The target is a carbohydrate-binding protein from Actinomycetes.

Target sequence: MSTEVTTDEGGGQNVTGIGDGDVLRFDDVDFGATPLTQMIVRVASGAQGGESGIISVRLDSPTGPVVGDLAVASTGGWQSWRTVPGNLRATTGVHTVYVTFASGQPRDFVNLNWVTFGR

Starting nanobody binder, numbered sequentially along the chain: QVQLQESGGGLVQPGGSLRLSCAASGSDIFIIRMGWYRQTPGNQRELVATINALDKTYYADSLKGRFTISRENAENTVYLQMNSLKPEDTAIYYCKYLVQFARGGFGRYWGQGTQVTVSS

Backbone model:
């Protein structure tokens, strides 16, 4: 797992080398006082052979309950970016956010540019 | 930024056991993955075992059943329990950490190595 220069709009870097069991941590994420109920990810995948996986959001522990998840599959390339929305349990306040990845197989299955939350 | 401290190596007779440990020090880090590798003279480092932040483990096929990787979350420490040791397990054992920094970015760190010698 590392970062690389992204070809996605806005430039910058994306996370690459993401496989089964990987975790990202984001400190001090403020969901605000009005509950947010949507998670949105910006992903690309050149995975072959129907390799797909789950991106999950957990609060305050990497092994805690899932508060939102969504499935990702190949997008046609490791820089072929797509925005994928999913449901999030109504969430307020400041949390440590853990983004966890599962695919059930050992190969890298997804690149991640960003995660955001909304209503 | 991150310092690794390995311990637990040494000389042991065939059939014996050793427990290696590797502690990471450093502030504002999240440990994504920990692992053990070993190297004999004239050869490349080979994977022994890995464990990630969700406690998923992977072992090299030749070592399955004799070695166990585990971790202590509160101490940023990974362990390798080595049982039923054989002379062919003689090597320098290295820990490796993959970390995420709180301010962003990733780091890959190797320990200095600890010698394990299995001989009668």
């Amino acid at each position: 797992m590392s970062t690389e220069v992204t070809t996605d709009e806005g430039g910058g870097q994306n996370v690459t080398g993401i496989g089964d069991g990987d975790v990202l941590r984001f400190d001090d994420v403020d969901f605000g006082a009005t509950p947010l109920t949507q998670m949105i990810v910006r992903v690309a995948s050149g995975a072959q052979g129907g390799e797909s996986g789950i991106i999950s959001v957990r609060l305050d522990s990497p092994t805690g309950p899932v508060v939102g998840d969504l499935a990702v599959a190949s997008t046609g390339g490791w820089q072929s970016w797509r925005t994928v929305p999913g449901n999030l349990r109504a969430t307020t306040g400041v949390h440590t956010v853990y983004v966890t990845f599962a695919s059930g197989q050992p190969r890298d299955f997804v690149n991640l540019n960003w995660v955001t939350f909304g209503r | 930024q991150v310092q690794l401290q390995e311990s637990g190596g040494g000389l042991v007779q065939p059939g014996g056991s050793l427990r290696l440990s590797c502690a990471a020090s450093g502030s504002d880090i999240f440990i994504i993955r920990m692992g053990w590798y070993r190297q004999t003279p004239g050869n490349q480092r080979e994977l022994v075992a890995t464990i990630n932040a969700l406690d998923k483990t992977y072992y090299a096929d030749s070592l399955k059943g004799r070695f166990t990787i585990s971790r202590e979350n509160a101490e940023n420490t990974v362990y390798l329990q080595m049982n039923s040791l054989k002379p062919e397990d003689t090597a320098i054992y290295y820990c490796k950490y993959l970390v995420q920094f709180a301010r962003g970015g990733f780091g890959r760190y190797w320990g200095q190595g600890t010698q394990v010698t299995v001989s009668s």

All structures and changes in binding described here are computed predictions, not laboratory measurements.

## Variant 1: positions 30 and 53

What happens when the binder takes two mutations, phenylalanine 30 to leucine in CDR1 and alanine 53 to histidine in CDR2?

The starting design has no reliable placement on the target, so neither original residue has contacts to report. Predicted affinity is lower with the pair. The variant cannot be placed reliably either, and the two effects cannot be separated. The start remains the running best.

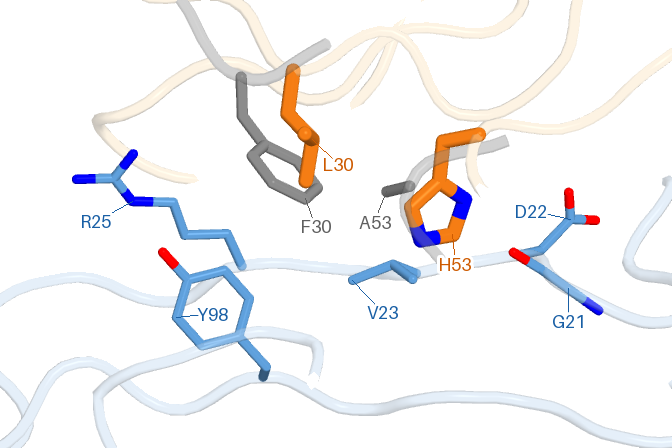
Phenylalanine 30 to leucine and alanine 53 to histidine, with old side chains in gray, new ones in orange, and target Gly21, Asp22, Val23, Arg25 and Tyr98 in blue. Each close-up shows one of several predicted models, with close polar atoms joined by dashes; the text follows the consensus of the predictions, so the two can differ.

## Variant 2: position 33

How does the binder respond to mutating arginine 33 to tyrosine?

Arg33, in CDR1, has no dependable partner in the starting model. Trading its positive charge for an aromatic ring is disfavored by the calculation. The docking stays uncertain, so contacts offer no explanation, and arginine is retained.

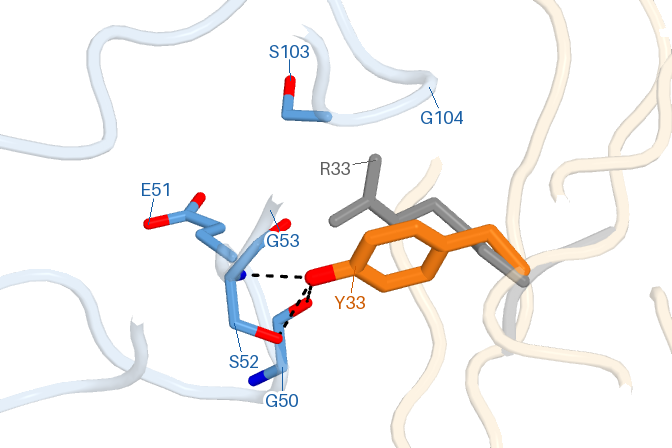
Arginine 33 to tyrosine, with the old binder laid onto the new pose and target Glu51, Ser52 and Ser103 among the residues drawn.

## Variant 3: position 32

What about isoleucine 32 to proline, also in the binder's CDR1?

What Ile32 touches is unresolved in the start. The mutation is predicted to weaken binding and is dropped. Proline restricts the backbone and might distort the loop, but without a trustworthy complex that is only a guess.

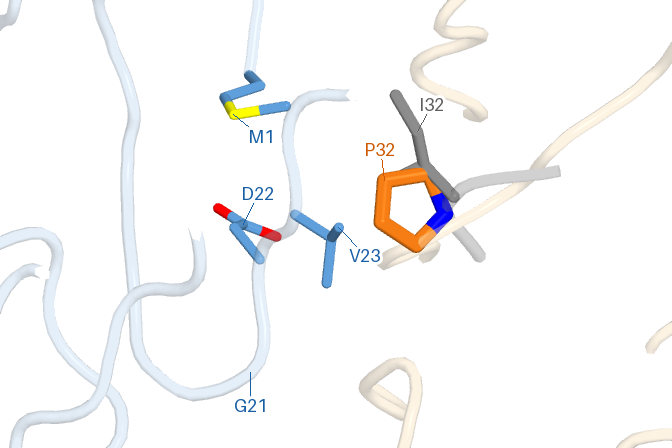
Isoleucine 32 to proline, shown with target Met1, Gly21, Asp22 and Val23.

## Variant 4: position 56

What does lysine 56 to asparagine do in the binder's CDR2?

No partner can be assigned to Lys56 in the running best. Predicted binding is reduced with the shorter, neutral side chain, so lysine stays. The binder still has no settled position from which to read a cause.

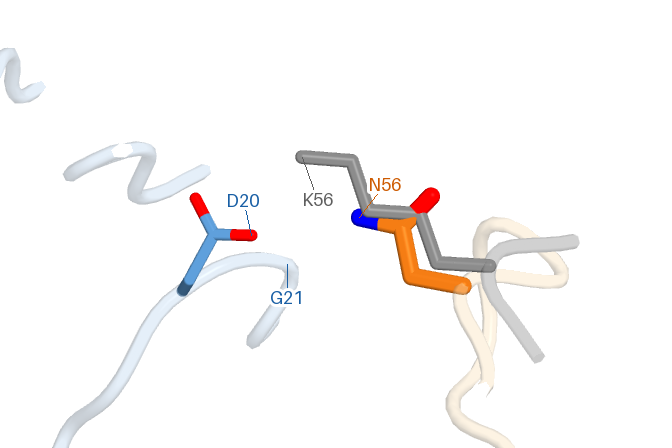
Lysine 56 to asparagine, shown with target Asp20 and Gly21.

## Variant 5: positions 32 and 106

How does the binder fare with isoleucine 32 to aspartate in CDR1 plus phenylalanine 106 to tyrosine in CDR3?

Both original side chains are hydrophobic, and their contacts are undetermined. The combination is expected to hurt and is set aside. It adds a charge and a hydroxyl at once, in a complex that remains uncertain, so neither can be singled out.

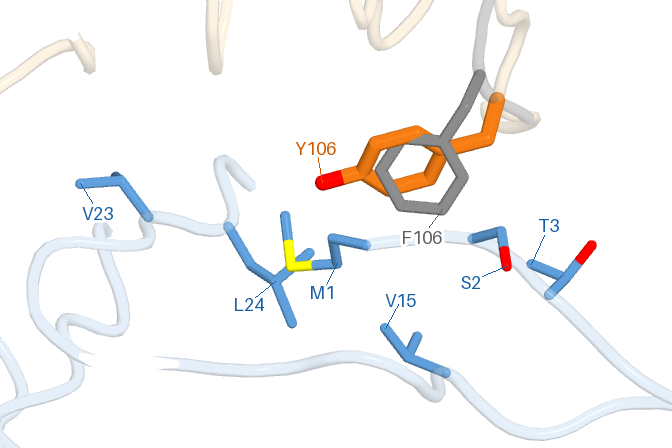
Phenylalanine 106 to tyrosine, shown with target residues including Thr3, Val15 and Leu24.

## Variant 6: position 100

What follows from mutating glutamine 100 to tyrosine in the binder's CDR3?

The starting model gives no firm contacts for Gln100. The calculation disfavors the bulkier tyrosine, and glutamine is kept. With the variant's placement also doubtful, the reason is unknown.

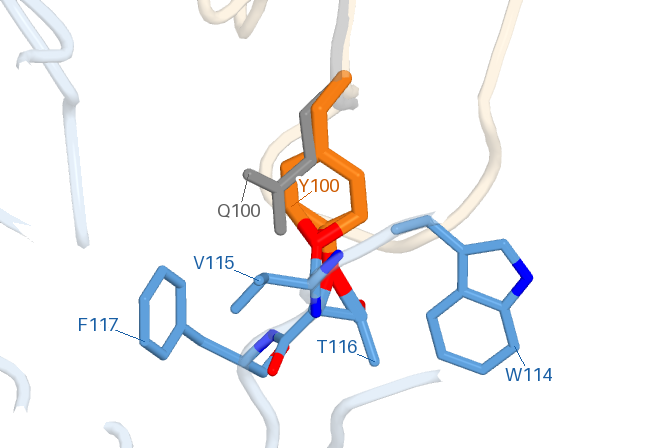
Glutamine 100 to tyrosine, with the old binder laid onto the new pose and target Trp114, Val115, Thr116 and Phe117 drawn.

## Variant 7: position 56

How does the binder mutation lysine 56 to histidine compare with the running best?

The comparison is still with the start, where the partners of Lys56 are undefined. Predicted affinity is lower, and no dependable docking emerges. Asparagine and histidine both give up lysine's reach and most or all of its charge, which may be what matters. Lysine stays.

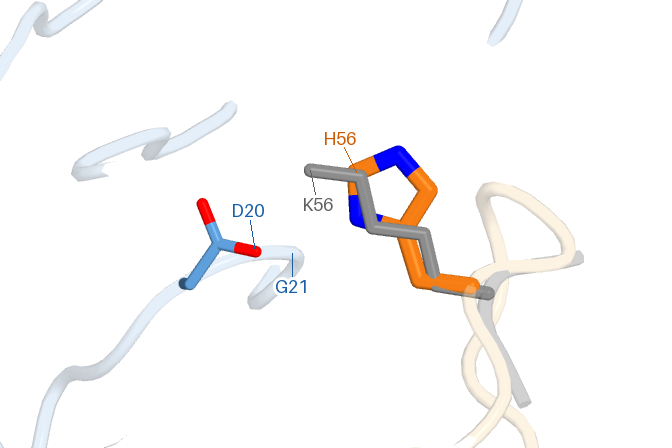
Lysine 56 to histidine, shown with target Asp20 and Gly21.

## Variant 8: positions 52 and 98

What comes of pairing asparagine 52 to threonine in the binder's CDR2 with leucine 98 to phenylalanine in its CDR3?

Neither Asn52 nor Leu98 has established contacts. Predicted binding is greatly improved, and this variant becomes the running best.

The binder now adopts a well-defined position. Its Thr52 rests against target Gly21 and hydrogen-bonds to that residue's backbone, while its Phe98 lies against target Met1 and Ser2. A compact hydroxyl-bearing side chain plausibly suits the accessible backbone of a glycine, and an aromatic ring is a good partner for methionine. Either mutation, or both, could be responsible.

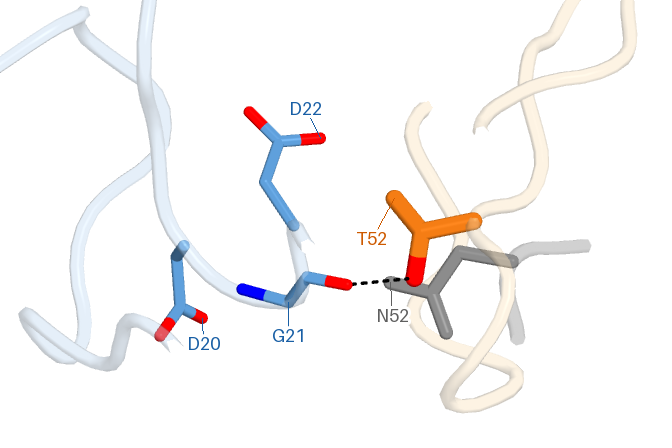
Asparagine 52 to threonine, shown with target Asp20, Gly21 and Asp22.

## Variant 9: position 30

With Thr52 and Phe98 in the binder, what does phenylalanine 30 to leucine do by itself?

Phe30 sits against target Val23, Arg25 and Tyr98. Predicted affinity is much lower with leucine, and the mutation is rejected. The model can no longer place the binder with confidence. Leucine is hydrophobic too, so the broad, flat ring is probably what suits this patch of the target's strands.

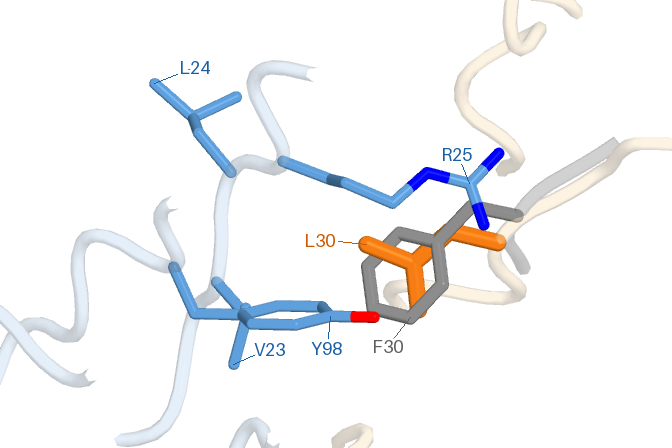
Phenylalanine 30 to leucine, shown with target Val23, Leu24, Arg25 and Tyr98.

## Variant 10: position 32

What is the effect of isoleucine 32 to leucine in the binder?

In the running best, Ile32 touches target Met1. The mutation is expected to help and is carried forward. Leu32 keeps that contact and also reaches target Leu24. Moving the side chain's branch farther from the backbone likely gives a better fit against these two hydrophobic residues at the same size.

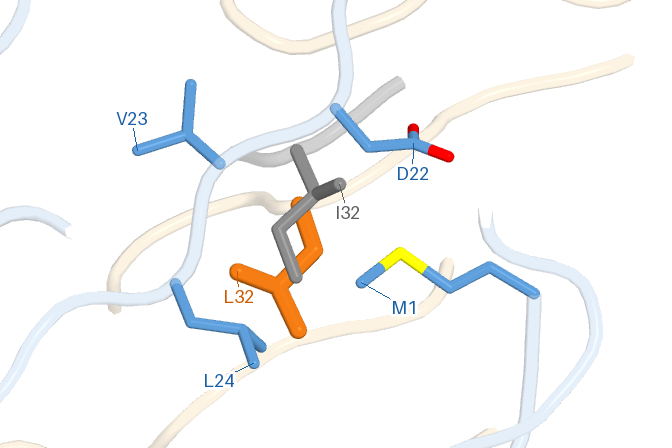
Isoleucine 32 to leucine, shown with target Met1, Asp22, Val23 and Leu24.

## Variant 11: position 30

What if the binder's mutation is phenylalanine 30 to asparagine?

The Phe30 ring still covers target Val23, Arg25 and Tyr98. Asparagine is predicted to weaken binding sharply, so the running best stands. The defined docking disappears, as it does with leucine. Since both a polar and a nonpolar replacement fare badly, the ring's size and shape seem important.

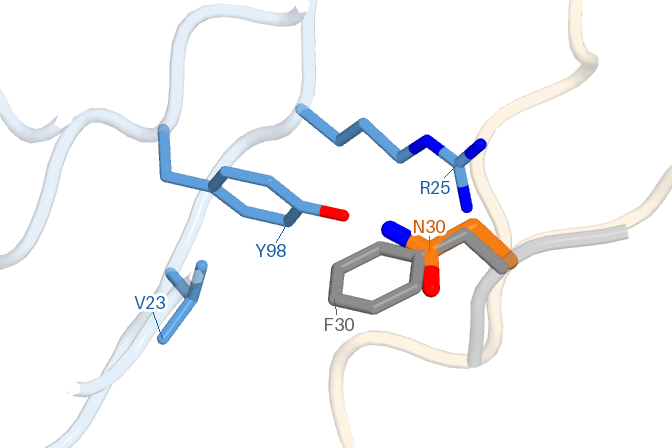
Phenylalanine 30 to asparagine, shown with target Val23, Arg25 and Tyr98.

## Variant 12: position 106

How does phenylalanine 106 to tyrosine fare as the only mutation to the running best?

Binder Phe106 contacts target Thr3, Val15 and Leu24. Tyrosine is favored by the calculation and joins the running best. It stays against target Thr3 and Val15, loses Leu24 and shows no new hydrogen bond, so the contacts do not explain the gain. The same mutation is part of disfavored variant 5, a reminder that a pair tested in another background says little about either member.

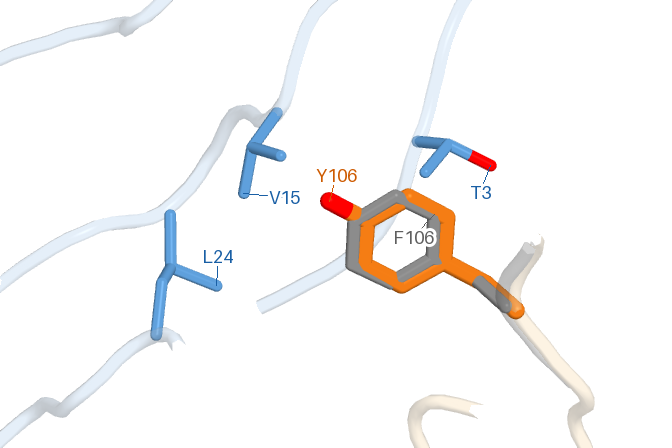
Phenylalanine 106 to tyrosine, shown with target Thr3, Val15 and Leu24.

## Variant 13: position 33

What does arginine 33 to glutamine mean for the binder?

Arg33 now forms a salt bridge with target Asp22 and leans on target Met1. Predicted binding is greatly reduced, and arginine is kept. The variant has no reliable placement. Glutamine, like the tyrosine of variant 2, lacks a positive charge, which suggests that the salt bridge helps anchor the complex.

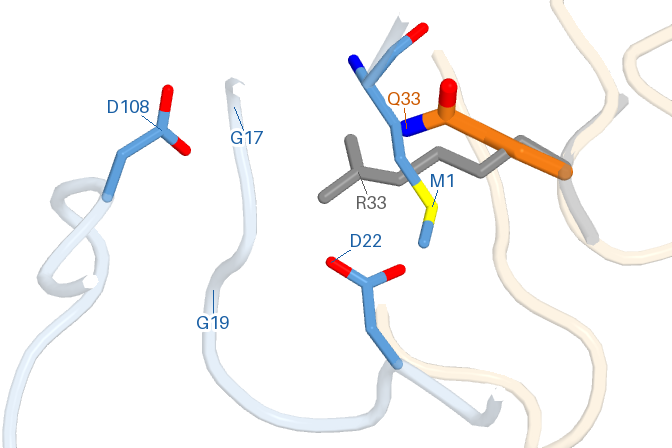
Arginine 33 to glutamine, with the variant laid onto the earlier design's pose and target Met1, Gly19 and Asp22 among the residues drawn.

## Variant 14: position 106

Where does tyrosine 106 to arginine leave the binder?

Tyr106 lies against target Thr3 and Val15. Arginine is expected to hurt and is not adopted. It touches the same residues, and binder Arg108 gains a contact with target Ser2, so lost partners do not account for the result. An aromatic ring may simply suit this uncharged patch better than a flexible, charged chain.

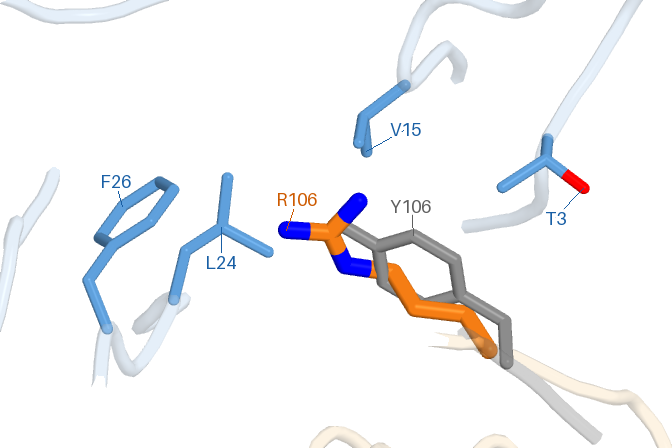
Tyrosine 106 to arginine, shown with target Thr3, Val15, Leu24 and Phe26.

## Variant 15: positions 31 and 101

What results from combining isoleucine 31 to valine in CDR1 with phenylalanine 101 to tyrosine in CDR3?

Neither binder residue touches the target consistently. Predicted affinity is higher, and both mutations enter the running best. Val31 and Tyr101 make no persistent target contacts either. An indirect effect on loop shape is possible, but the contacts give no reason, and neither mutation can be credited alone.

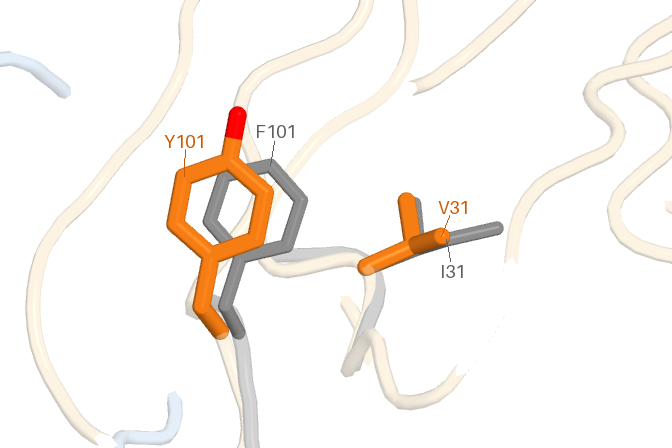
Isoleucine 31 to valine and phenylalanine 101 to tyrosine, with no target residue close enough to draw.

## Variant 16: position 53

How does alanine 53 to leucine play out in the binder's CDR2?

The methyl group of Ala53 meets target Val23. Leucine is strongly disfavored by the calculation, so alanine stays.

Leu53 still touches target Val23, and new contacts appear between binder Lys56 and target Gly21 and between binder Tyr106 and target Leu24. However, binder Phe30 loses target Val23, binder Arg33 loses target Met1, and the backbone hydrogen bond between binder Leu54 and target Gly21 breaks. The larger side chain probably wedges the binder out of its close fit.

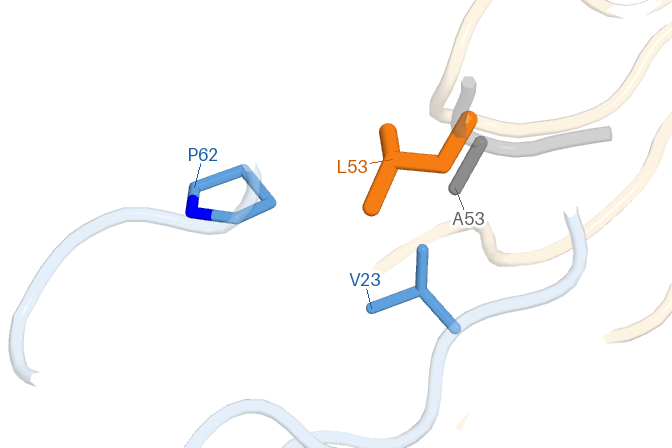
Alanine 53 to leucine, shown with target Val23 and Pro62.

## The overall best

Which design comes out ahead?

Variant 15 does, with a confidently modelled interface and much higher predicted affinity than the start. It carries isoleucine 31 to valine, isoleucine 32 to leucine, asparagine 52 to threonine, leucine 98 to phenylalanine, phenylalanine 101 to tyrosine and phenylalanine 106 to tyrosine.

Final sequence: QVQLQESGGGLVQPGGSLRLSCAASGSDIFVLRMGWYRQTPGNQRELVATITALDKTYYADSLKGRFTISRENAENTVYLQMNSLKPEDTAIYYCKYFVQYARGGYGRYWGQGTQVTVSS

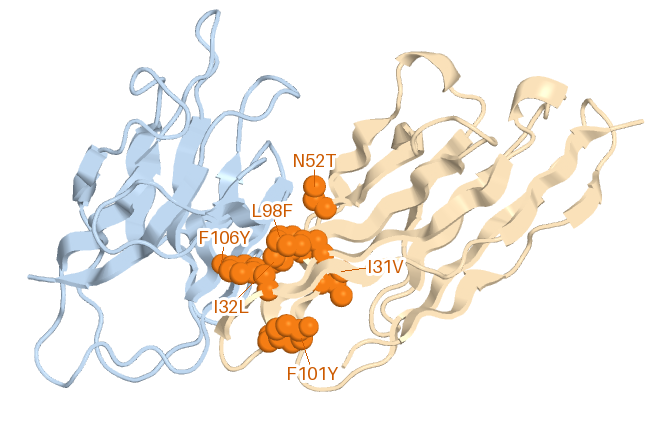
The whole final complex, with the target in pale blue, the binder in pale orange and side chains that differ from the start as orange spheres.

## Lessons for this target

What does this target want from a binder?

In CDR1, the predictions favor an aromatic ring at position 30 against target Val23, Arg25 and Tyr98, leucine at 32 against target Met1 and Leu24, and arginine at 33 to pair with target Asp22.

In CDR2, they favor a close approach to the target's backbone. Binder Thr52 and the backbone of binder Leu54 hydrogen-bond to target Gly21, with a small alanine between them at 53. Binder Lys56 forms a salt bridge with target Asp20, whose backbone also hydrogen-bonds to binder Tyr58.

In CDR3, they favor tyrosine at 106 against target Thr3 and Val15. Binder Phe98 covers target Met1 and Ser2, though its benefit is seen only together with Thr52, just as Val31 and Tyr101 are favored only as a pair. Binder Gln100 hydrogen-bonds to the backbone of target Arg25, and binder Arg108 to target Ser2.

The calculations argue most strongly against replacing the binder's ring at 30 with a smaller side chain, removing the charge at 33 or adding bulk at 53. They also disfavor arginine at 106. Proline at 32, asparagine or histidine at 56 and tyrosine at 100 lower predicted affinity too, but are tested only in a binder with no settled position on the target.